Fitting a minibinder to an M67 family peptidase

The site on this M67 family peptidase from a Thermoproteota archaeon poses a problem of mixed chemistry. Leucine, isoleucine, proline and tyrosine side chains lie among glutamates and arginines, so a binder has to cover nonpolar surface without stranding the neighboring charges away from water or a partner.

The target sequence is: MGPLKVEIPERIIEEILRHAMEEMPREACGLLIGRIESSKVLVRGIHRARNLSESHSLYEVDPRDTYRAIEEAESSGLELIGVYHSHPLGAPVPSKIDEERAIPGLIYLIVSGDGSFKAFRLVGDRFEELEISRCIS

The starting design, a 91-residue minibinder, is: QESEEEREEILKAIKKLVQENKELLKIVLEDPDIDEEIKEEFRSFYKKVRKMFSSKDVDLARVYRLLILFRQILMFYLRKDDDDDDDDDDQ

Structure prediction before any mutation:
């Protein structure tokens, strides 16, 4: 099995960045909706989530938003494929807590306050960075 | 993919998760502090995932991910260090 790649439309990147800016100085978070294929993950939409954490260095997705994202994805013939969150004051790299909380099989997209971003997945108990491909549609 | 051994491992994990989610859901459904609207949504969702698992063309990886997510959602609702001994009126 080759390395997993993430394909993200520019409009979705822009929406995630806007959400991150709106939530500063708190972490923004939300769900990624799309399709998982053998060699790539196709992002098709997002569902913004409420962050239940008061901390600027933690996020906790409201489970009502997770449930709604799953319903939205399934009703559209898609699936919940990942989570995004922002590090408003830090680099777009996962924290220890991000790794400990990660669900195998999901993609984790991290956005920095400067607009840079990276994607990860668990391999064993460690994140591996994934290649991102930006697309118009 | 995948060997028959890998398929057997994911099936074993799914069956364990189904049982775990069934037990957690039971506790959520019996908790009077949780909104009835939320309970109905969770009950409906659990039934939907069980139906997916029973289908002939099941995507086992998808079912596994949904069950993991649902377990996390259920566990979030049940993390109560302060008042879980006062919700025992489920006679």

All structures and outcomes here are computed, with each verdict resting on a predicted interface and none on an experiment. Each trial mutates the incumbent, meaning the best binder so far, and is judged against it. Residues belong to the binder unless marked as the target's.

Trial 1 makes R62H and I68L, both in helix 3, and ranks far higher than the start. The starting design cannot be placed reliably on the target, whereas the variant settles into a defined position. H62 donates or accepts a hydrogen bond with target E74 and rests against target E79, while L68 lies on target I103 and P104. Histidine plausibly suits the acidic patch and leucine the nonpolar loop, but the two arrive together and neither can take sole credit. Both are carried forward.

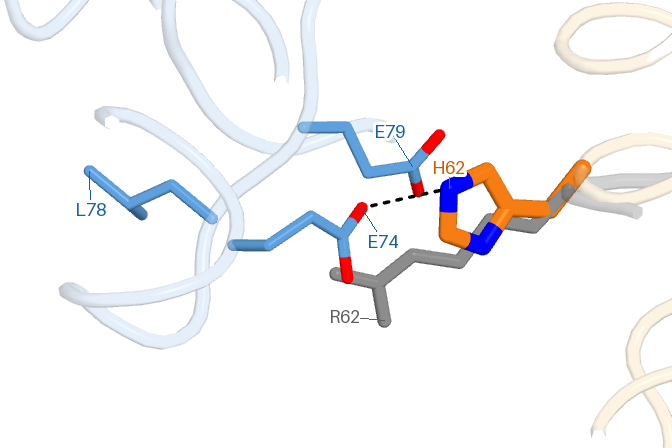
R62H is shown near target E74, L78 and E79, with the old side chain in gray, the new one in orange and target residues in blue. Each close-up shows one of several predicted models, with close polar atoms joined by dashes; a bond that most other predictions lack is treated as absent in the text.

Trial 2, H62Q, ranks far lower. The hydrogen bond to target E74 and the contact with target E79 give way to a complex with no dependable arrangement. Glutamine can also form hydrogen bonds, so the shape of the histidine ring probably matters beyond its polarity.

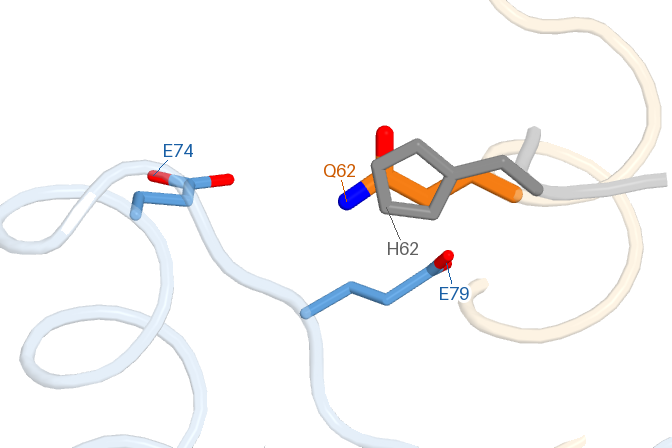
H62Q is shown with target E74 and E79.

Trial 3 combines H62N with F76Y and is strongly disfavored by the calculation. In the incumbent, F76 of helix 3 covers target L52 and P63, but the variant has no clear docking position. Asparagine removes the ring at 62, and tyrosine brings a hydroxyl to a nonpolar contact. Either could be responsible, although trial 2 already casts suspicion on losing the histidine.

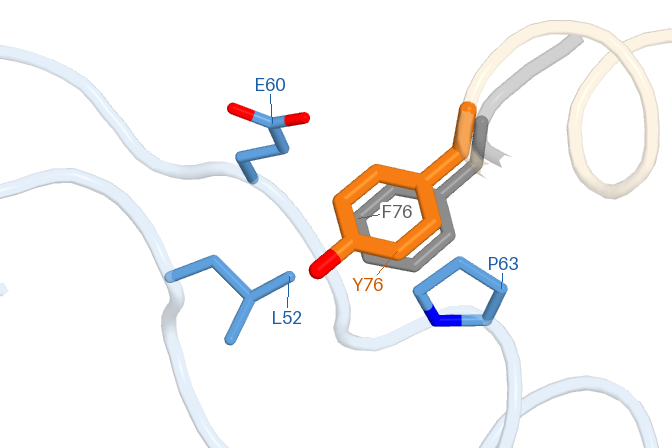
F76Y appears beside target L52, E60 and P63.

Trial 4, D88A, leaves the ranking essentially unchanged. This position lies in the acidic tail, where neither aspartate nor alanine keeps any lasting contact with the target, which probably explains the indifference. The incumbent retains D88.

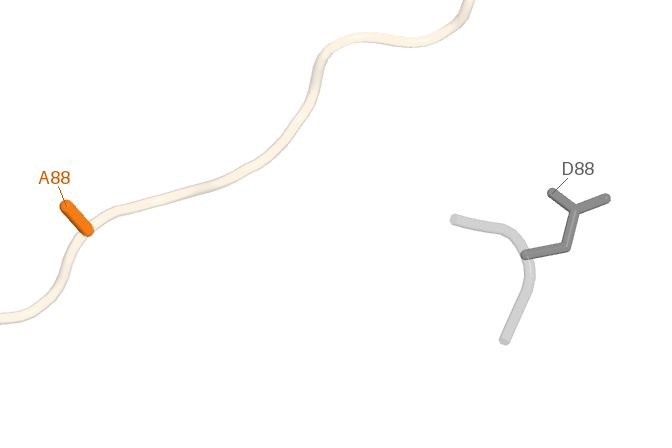
D88A is shown with the old binder laid onto the new pose and no target residue near enough to draw.

In trial 5, Y77L is predicted to diminish binding. The helix 3 tyrosine only grazes target R64, and the leucine only grazes target P63. Such marginal contacts do not explain the loss. Y77 stays.

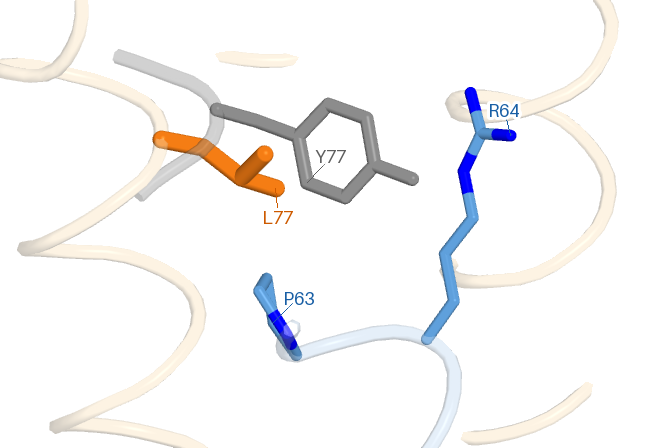
Y77L is shown with target P63 and R64.

Trial 6 brings together F45Y, Q72A and R79E, and the result is predicted to bind far more weakly. Beforehand, F45 in helix 2 sits against target Y67 and I70, while in helix 3 Q72 brushes target I103 and R79 forms a salt bridge with target E60. Afterward no reliable complex emerges. Turning that bridge into a pair of like charges is a likely cause, though the added hydroxyl and the lost amide may contribute.

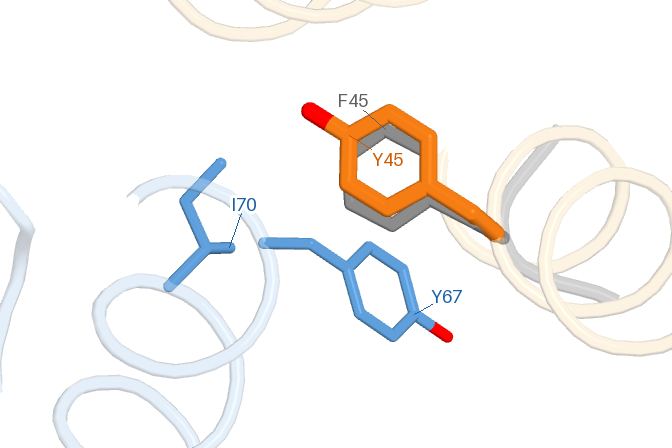
F45Y is shown near target Y67 and I70, with the variant laid onto the earlier design's pose.

Trial 7, R65H, is expected to hurt badly. From helix 3, R65 pairs with the charge of target E79 and lies along target G105 and L106; with histidine, the binder's placement becomes uncertain. Being shorter and mostly neutral, histidine presumably cannot supply arginine's combination of reach and positive charge.

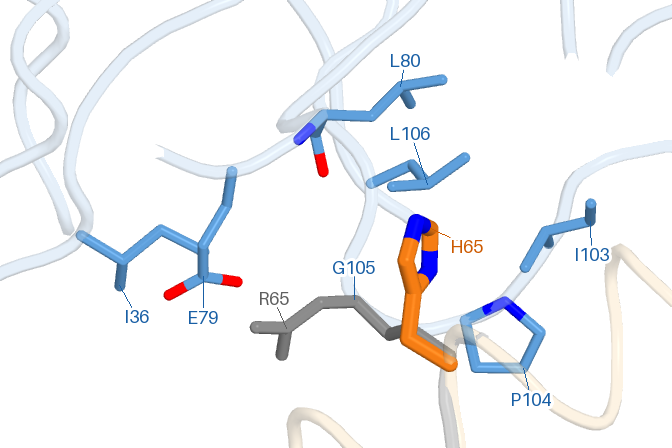
R65H, with the variant laid onto the earlier design's pose, is shown among target residues including I36, E79, G105 and L106.

Trial 8 makes M52S, R65Y and R79E and ranks far below the incumbent. M52 in helix 2 has only a glancing contact with target E74, but R65 and R79 form salt bridges to target E79 and E60, respectively. The variant finds no convincing position, most plausibly because it gives up both arginines, although the three mutations are not separated here.

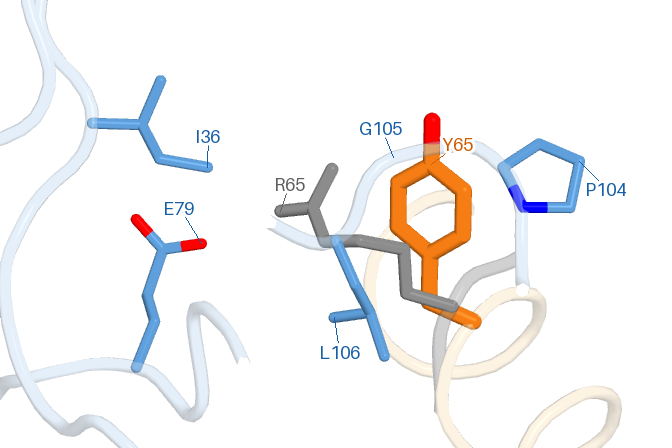
R65Y appears with target I36, E79, P104, G105 and L106.

In trial 9, the calculation strongly disfavors I73T. I73 projects from helix 3 onto target P63, T66 and Y67, and the threonine variant loses its defined placement. Threonine keeps the branching near the backbone but is smaller and more polar, so it may cover this patch too poorly.

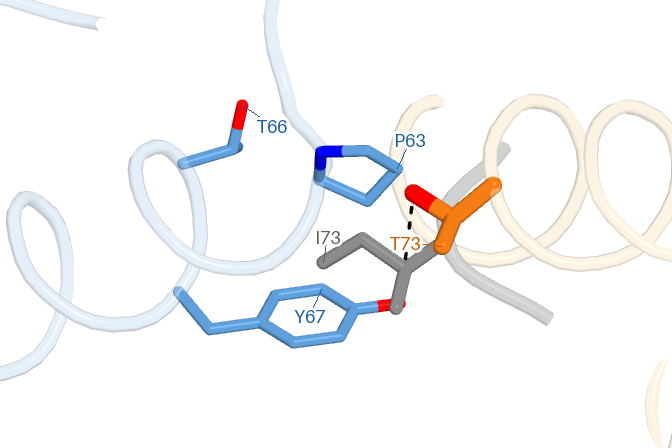
I73T is shown with target P63, T66 and Y67.

Trial 10, L69M, is predicted to diminish binding sharply. L69 in helix 3 nestles among target I70, L80 and I103, whereas the methionine variant cannot be docked with confidence. Both side chains are hydrophobic, which suggests that this cluster needs the compact, branched shape of leucine.

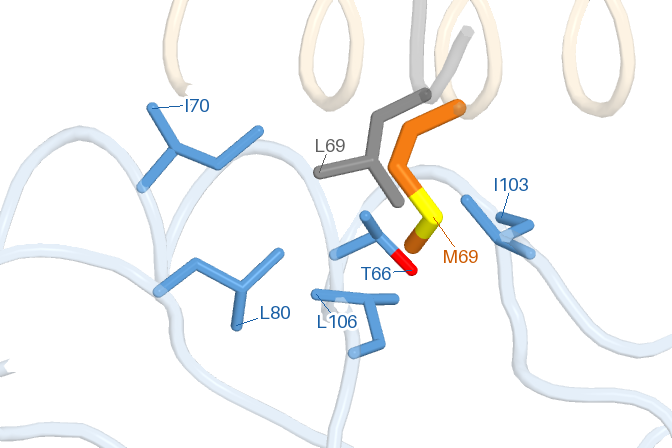
L69M is shown among target T66, I70, L80, I103 and L106.

Trial 11 pairs I73T with F76Q and ranks far lower. Polar groups replace the nonpolar contacts of I73 with target P63, T66 and Y67 and of F76 with target L52 and P63, and no settled complex remains. Since I73T does as much alone, this says little about glutamine at 76.

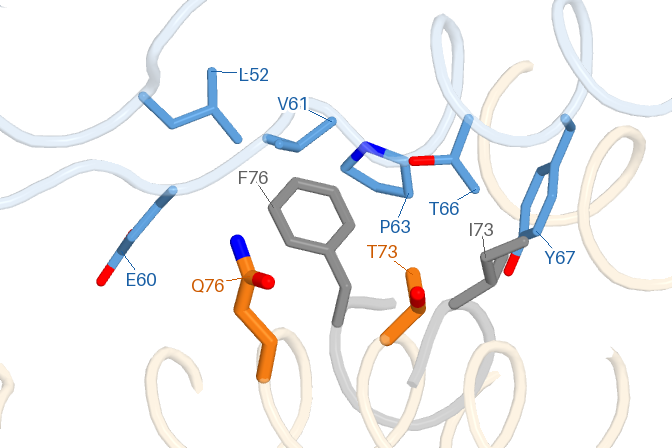
F76Q and I73T appear with target L52, E60, V61, P63, T66 and Y67.

With I73L, trial 12 is predicted to bind much more weakly. The isoleucine's contacts with target P63, T66 and Y67 again give way to an uncertain placement. Leucine matches isoleucine in size and nearly in hydrophobicity, so the likely difficulty is geometric, with the branch falling one carbon farther out.

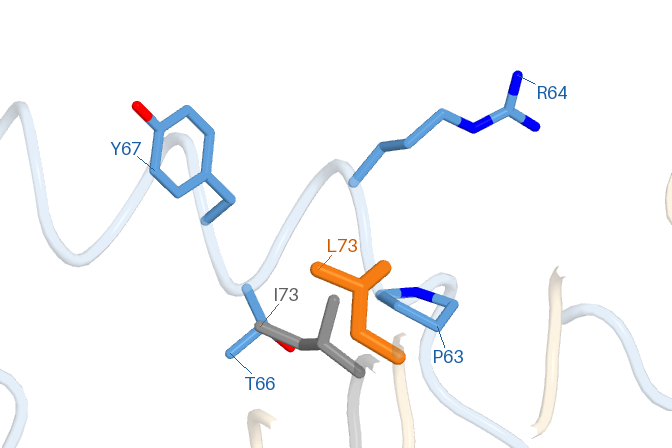
I73L is shown with target P63, R64, T66 and Y67.

Trial 13, I73M, is predicted to boost binding greatly. Methionine meets the same target P63, T66 and Y67, while helix 2 gains a salt bridge from E41 to target R64 and a hydrogen bond from S44 to target Y67. One reading is that a flexible, unbranched chain covers the patch better than threonine and fits it better than either leucine or isoleucine, letting the neighboring helix settle. M73 joins H62 and L68 in the incumbent.

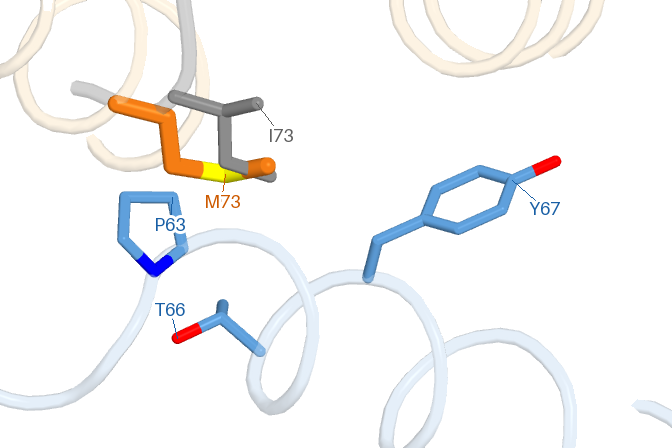
I73M is shown against target P63, T66 and Y67.

Trial 14 introduces K48L and F76H and ranks lower. K48 in helix 2 forms salt bridges with target E71 and E74, whereas leucine merely skims target I70 and E74. H76 keeps the phenylalanine's contacts with target E60 and P63 and adds a hydrogen bond to that glutamate, but no longer reaches target L52. Elsewhere, E37 gains a salt bridge to target R68 and M52 closes on target E74, while S44 loses its hydrogen bond. The cost could lie in the lost lysine bridges or the reduced nonpolar cover at 76, and the pair is set aside.

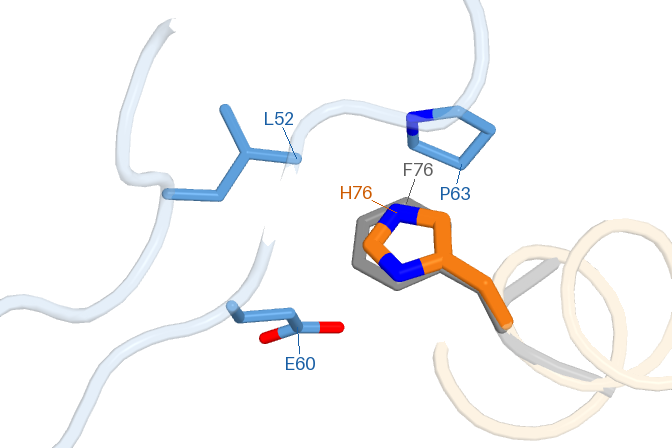
F76H appears beside target L52, E60 and P63.

Trial 15, M52F with M73H, ranks about level with the incumbent. F52 rests on target I70 and E74, where methionine hardly reaches the latter. H73 contacts target V61, P63 and T66 and hydrogen-bonds to the threonine, but leaves target Y67. E41 and S44 trade their polar bonds for simple packing, F42 meets target P63, and K48 loses its bridge to target E71. Gains and losses may cancel, and position 73 seems able to accept a polar ring that finds a partner, at least alongside F52. Neither mutation is kept.

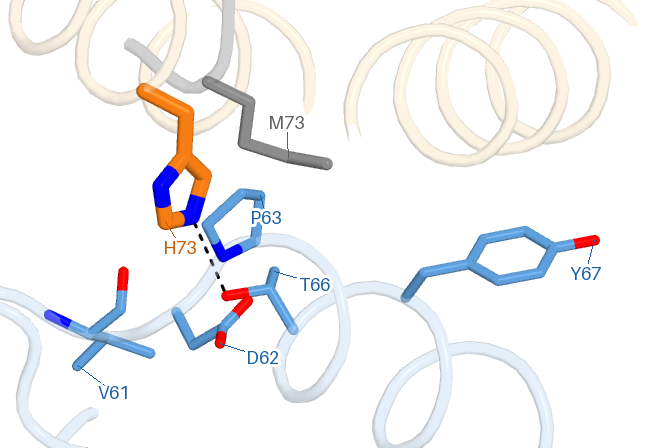
M73H is shown with target V61, D62, P63, T66 and Y67.

Trial 16 combines M52Q, L66T and M73K, a set expected to hurt severely. In the incumbent, L66 of helix 3 leans on target I70, M73 covers target P63, T66 and Y67, and M52 just reaches target E74. With all three made polar, the binder has no reliable position. Burying a lysine charge and thinning the cover over target I70 are both plausible causes.

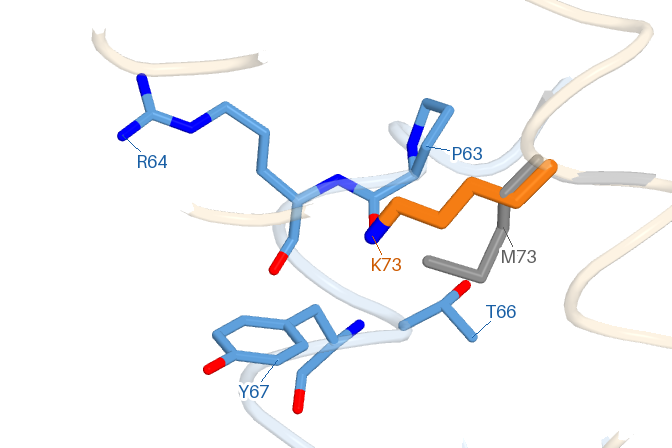
M73K is shown near target P63, R64, T66 and Y67, with the variant laid onto the earlier design's pose.

Trial 17 makes P32K, F45L and K48L and is predicted to bind more tightly. Loop position 32 has no persistent target contact before or after. L45 preserves the phenylalanine's contacts with target Y67 and I70, and L48 exchanges the lysine's salt bridges for a light touch on target I70 and E74. S44 now packs against target Y67 instead of hydrogen-bonding to it, L69 picks up contact with target L80, and R65 slips off target L106. These shifts do not clearly explain the gain or single out a mutation. The K48 bridges are dispensable in this setting, however, which points tentatively to F76H as the liability in trial 14. All three mutations are kept.

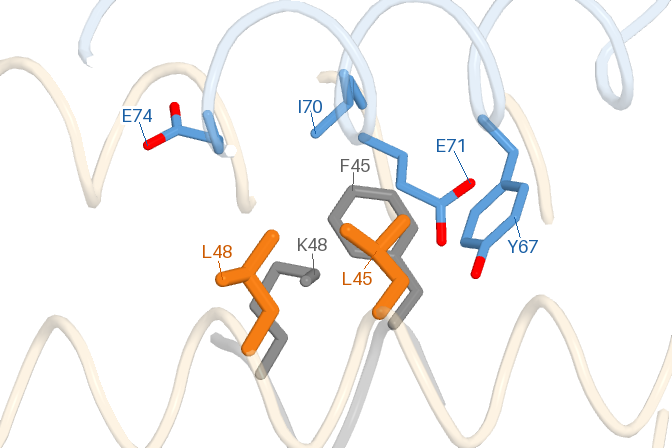
F45L and K48L are shown with target Y67, I70, E71 and E74.

The best design overall carries P32K, F45L, K48L, R62H, I68L and I73M. It ranks far higher than the start, and its interface is predicted with confidence.

Its sequence is: QESEEEREEILKAIKKLVQENKELLKIVLEDKDIDEEIKEEFRSLYKLVRKMFSSKDVDLAHVYRLLLLFRQMLMFYLRKDDDDDDDDDDQ

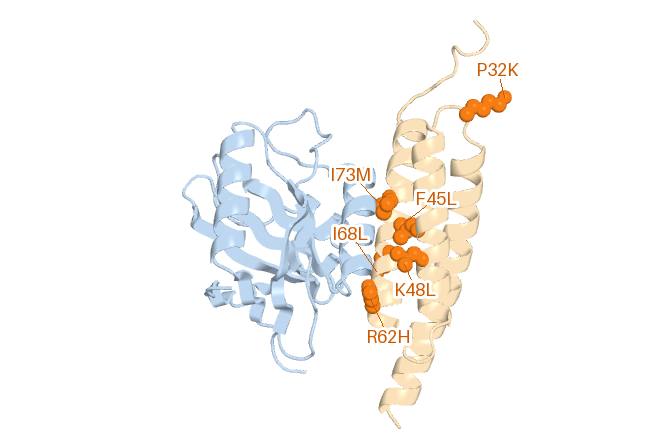
The whole final complex is shown with the target in pale blue, the binder in pale orange and the side chains that differ from the start as orange spheres.

For this target, the predictions favor a closely fitted nonpolar face on helix 3. L66 covers target I70, L68 meets target I103, and L69 sits among target L80, I103 and L106. Farther along, M73 lies on target P63, T66 and Y67, F76 on target L52, E60 and P63, and Y77 on target P63. Methionine at 73 is the only gain traced to a single mutation. Polar partners complete this face: histidine at 62 for target E74, arginines at 65 and 79 for target E79 and E60, and Q72 for the backbone of target R101, although positions 72 and 79 are never tested alone. Helix 2 adds a second line of contact, with E37 and E41 pairing with target R64, I38 leaning on the same residue, and S44 and the nonpolar L45 resting on target Y67.

The predictions disfavor glutamine at 62, histidine at 65 and leucine at 77, as well as the combinations that reverse the charge at 79 or make several nonpolar contacts polar at once. They also warn against assuming that one hydrophobic residue can stand in for another, since position 69 favors leucine over methionine and position 73 favors the reverse.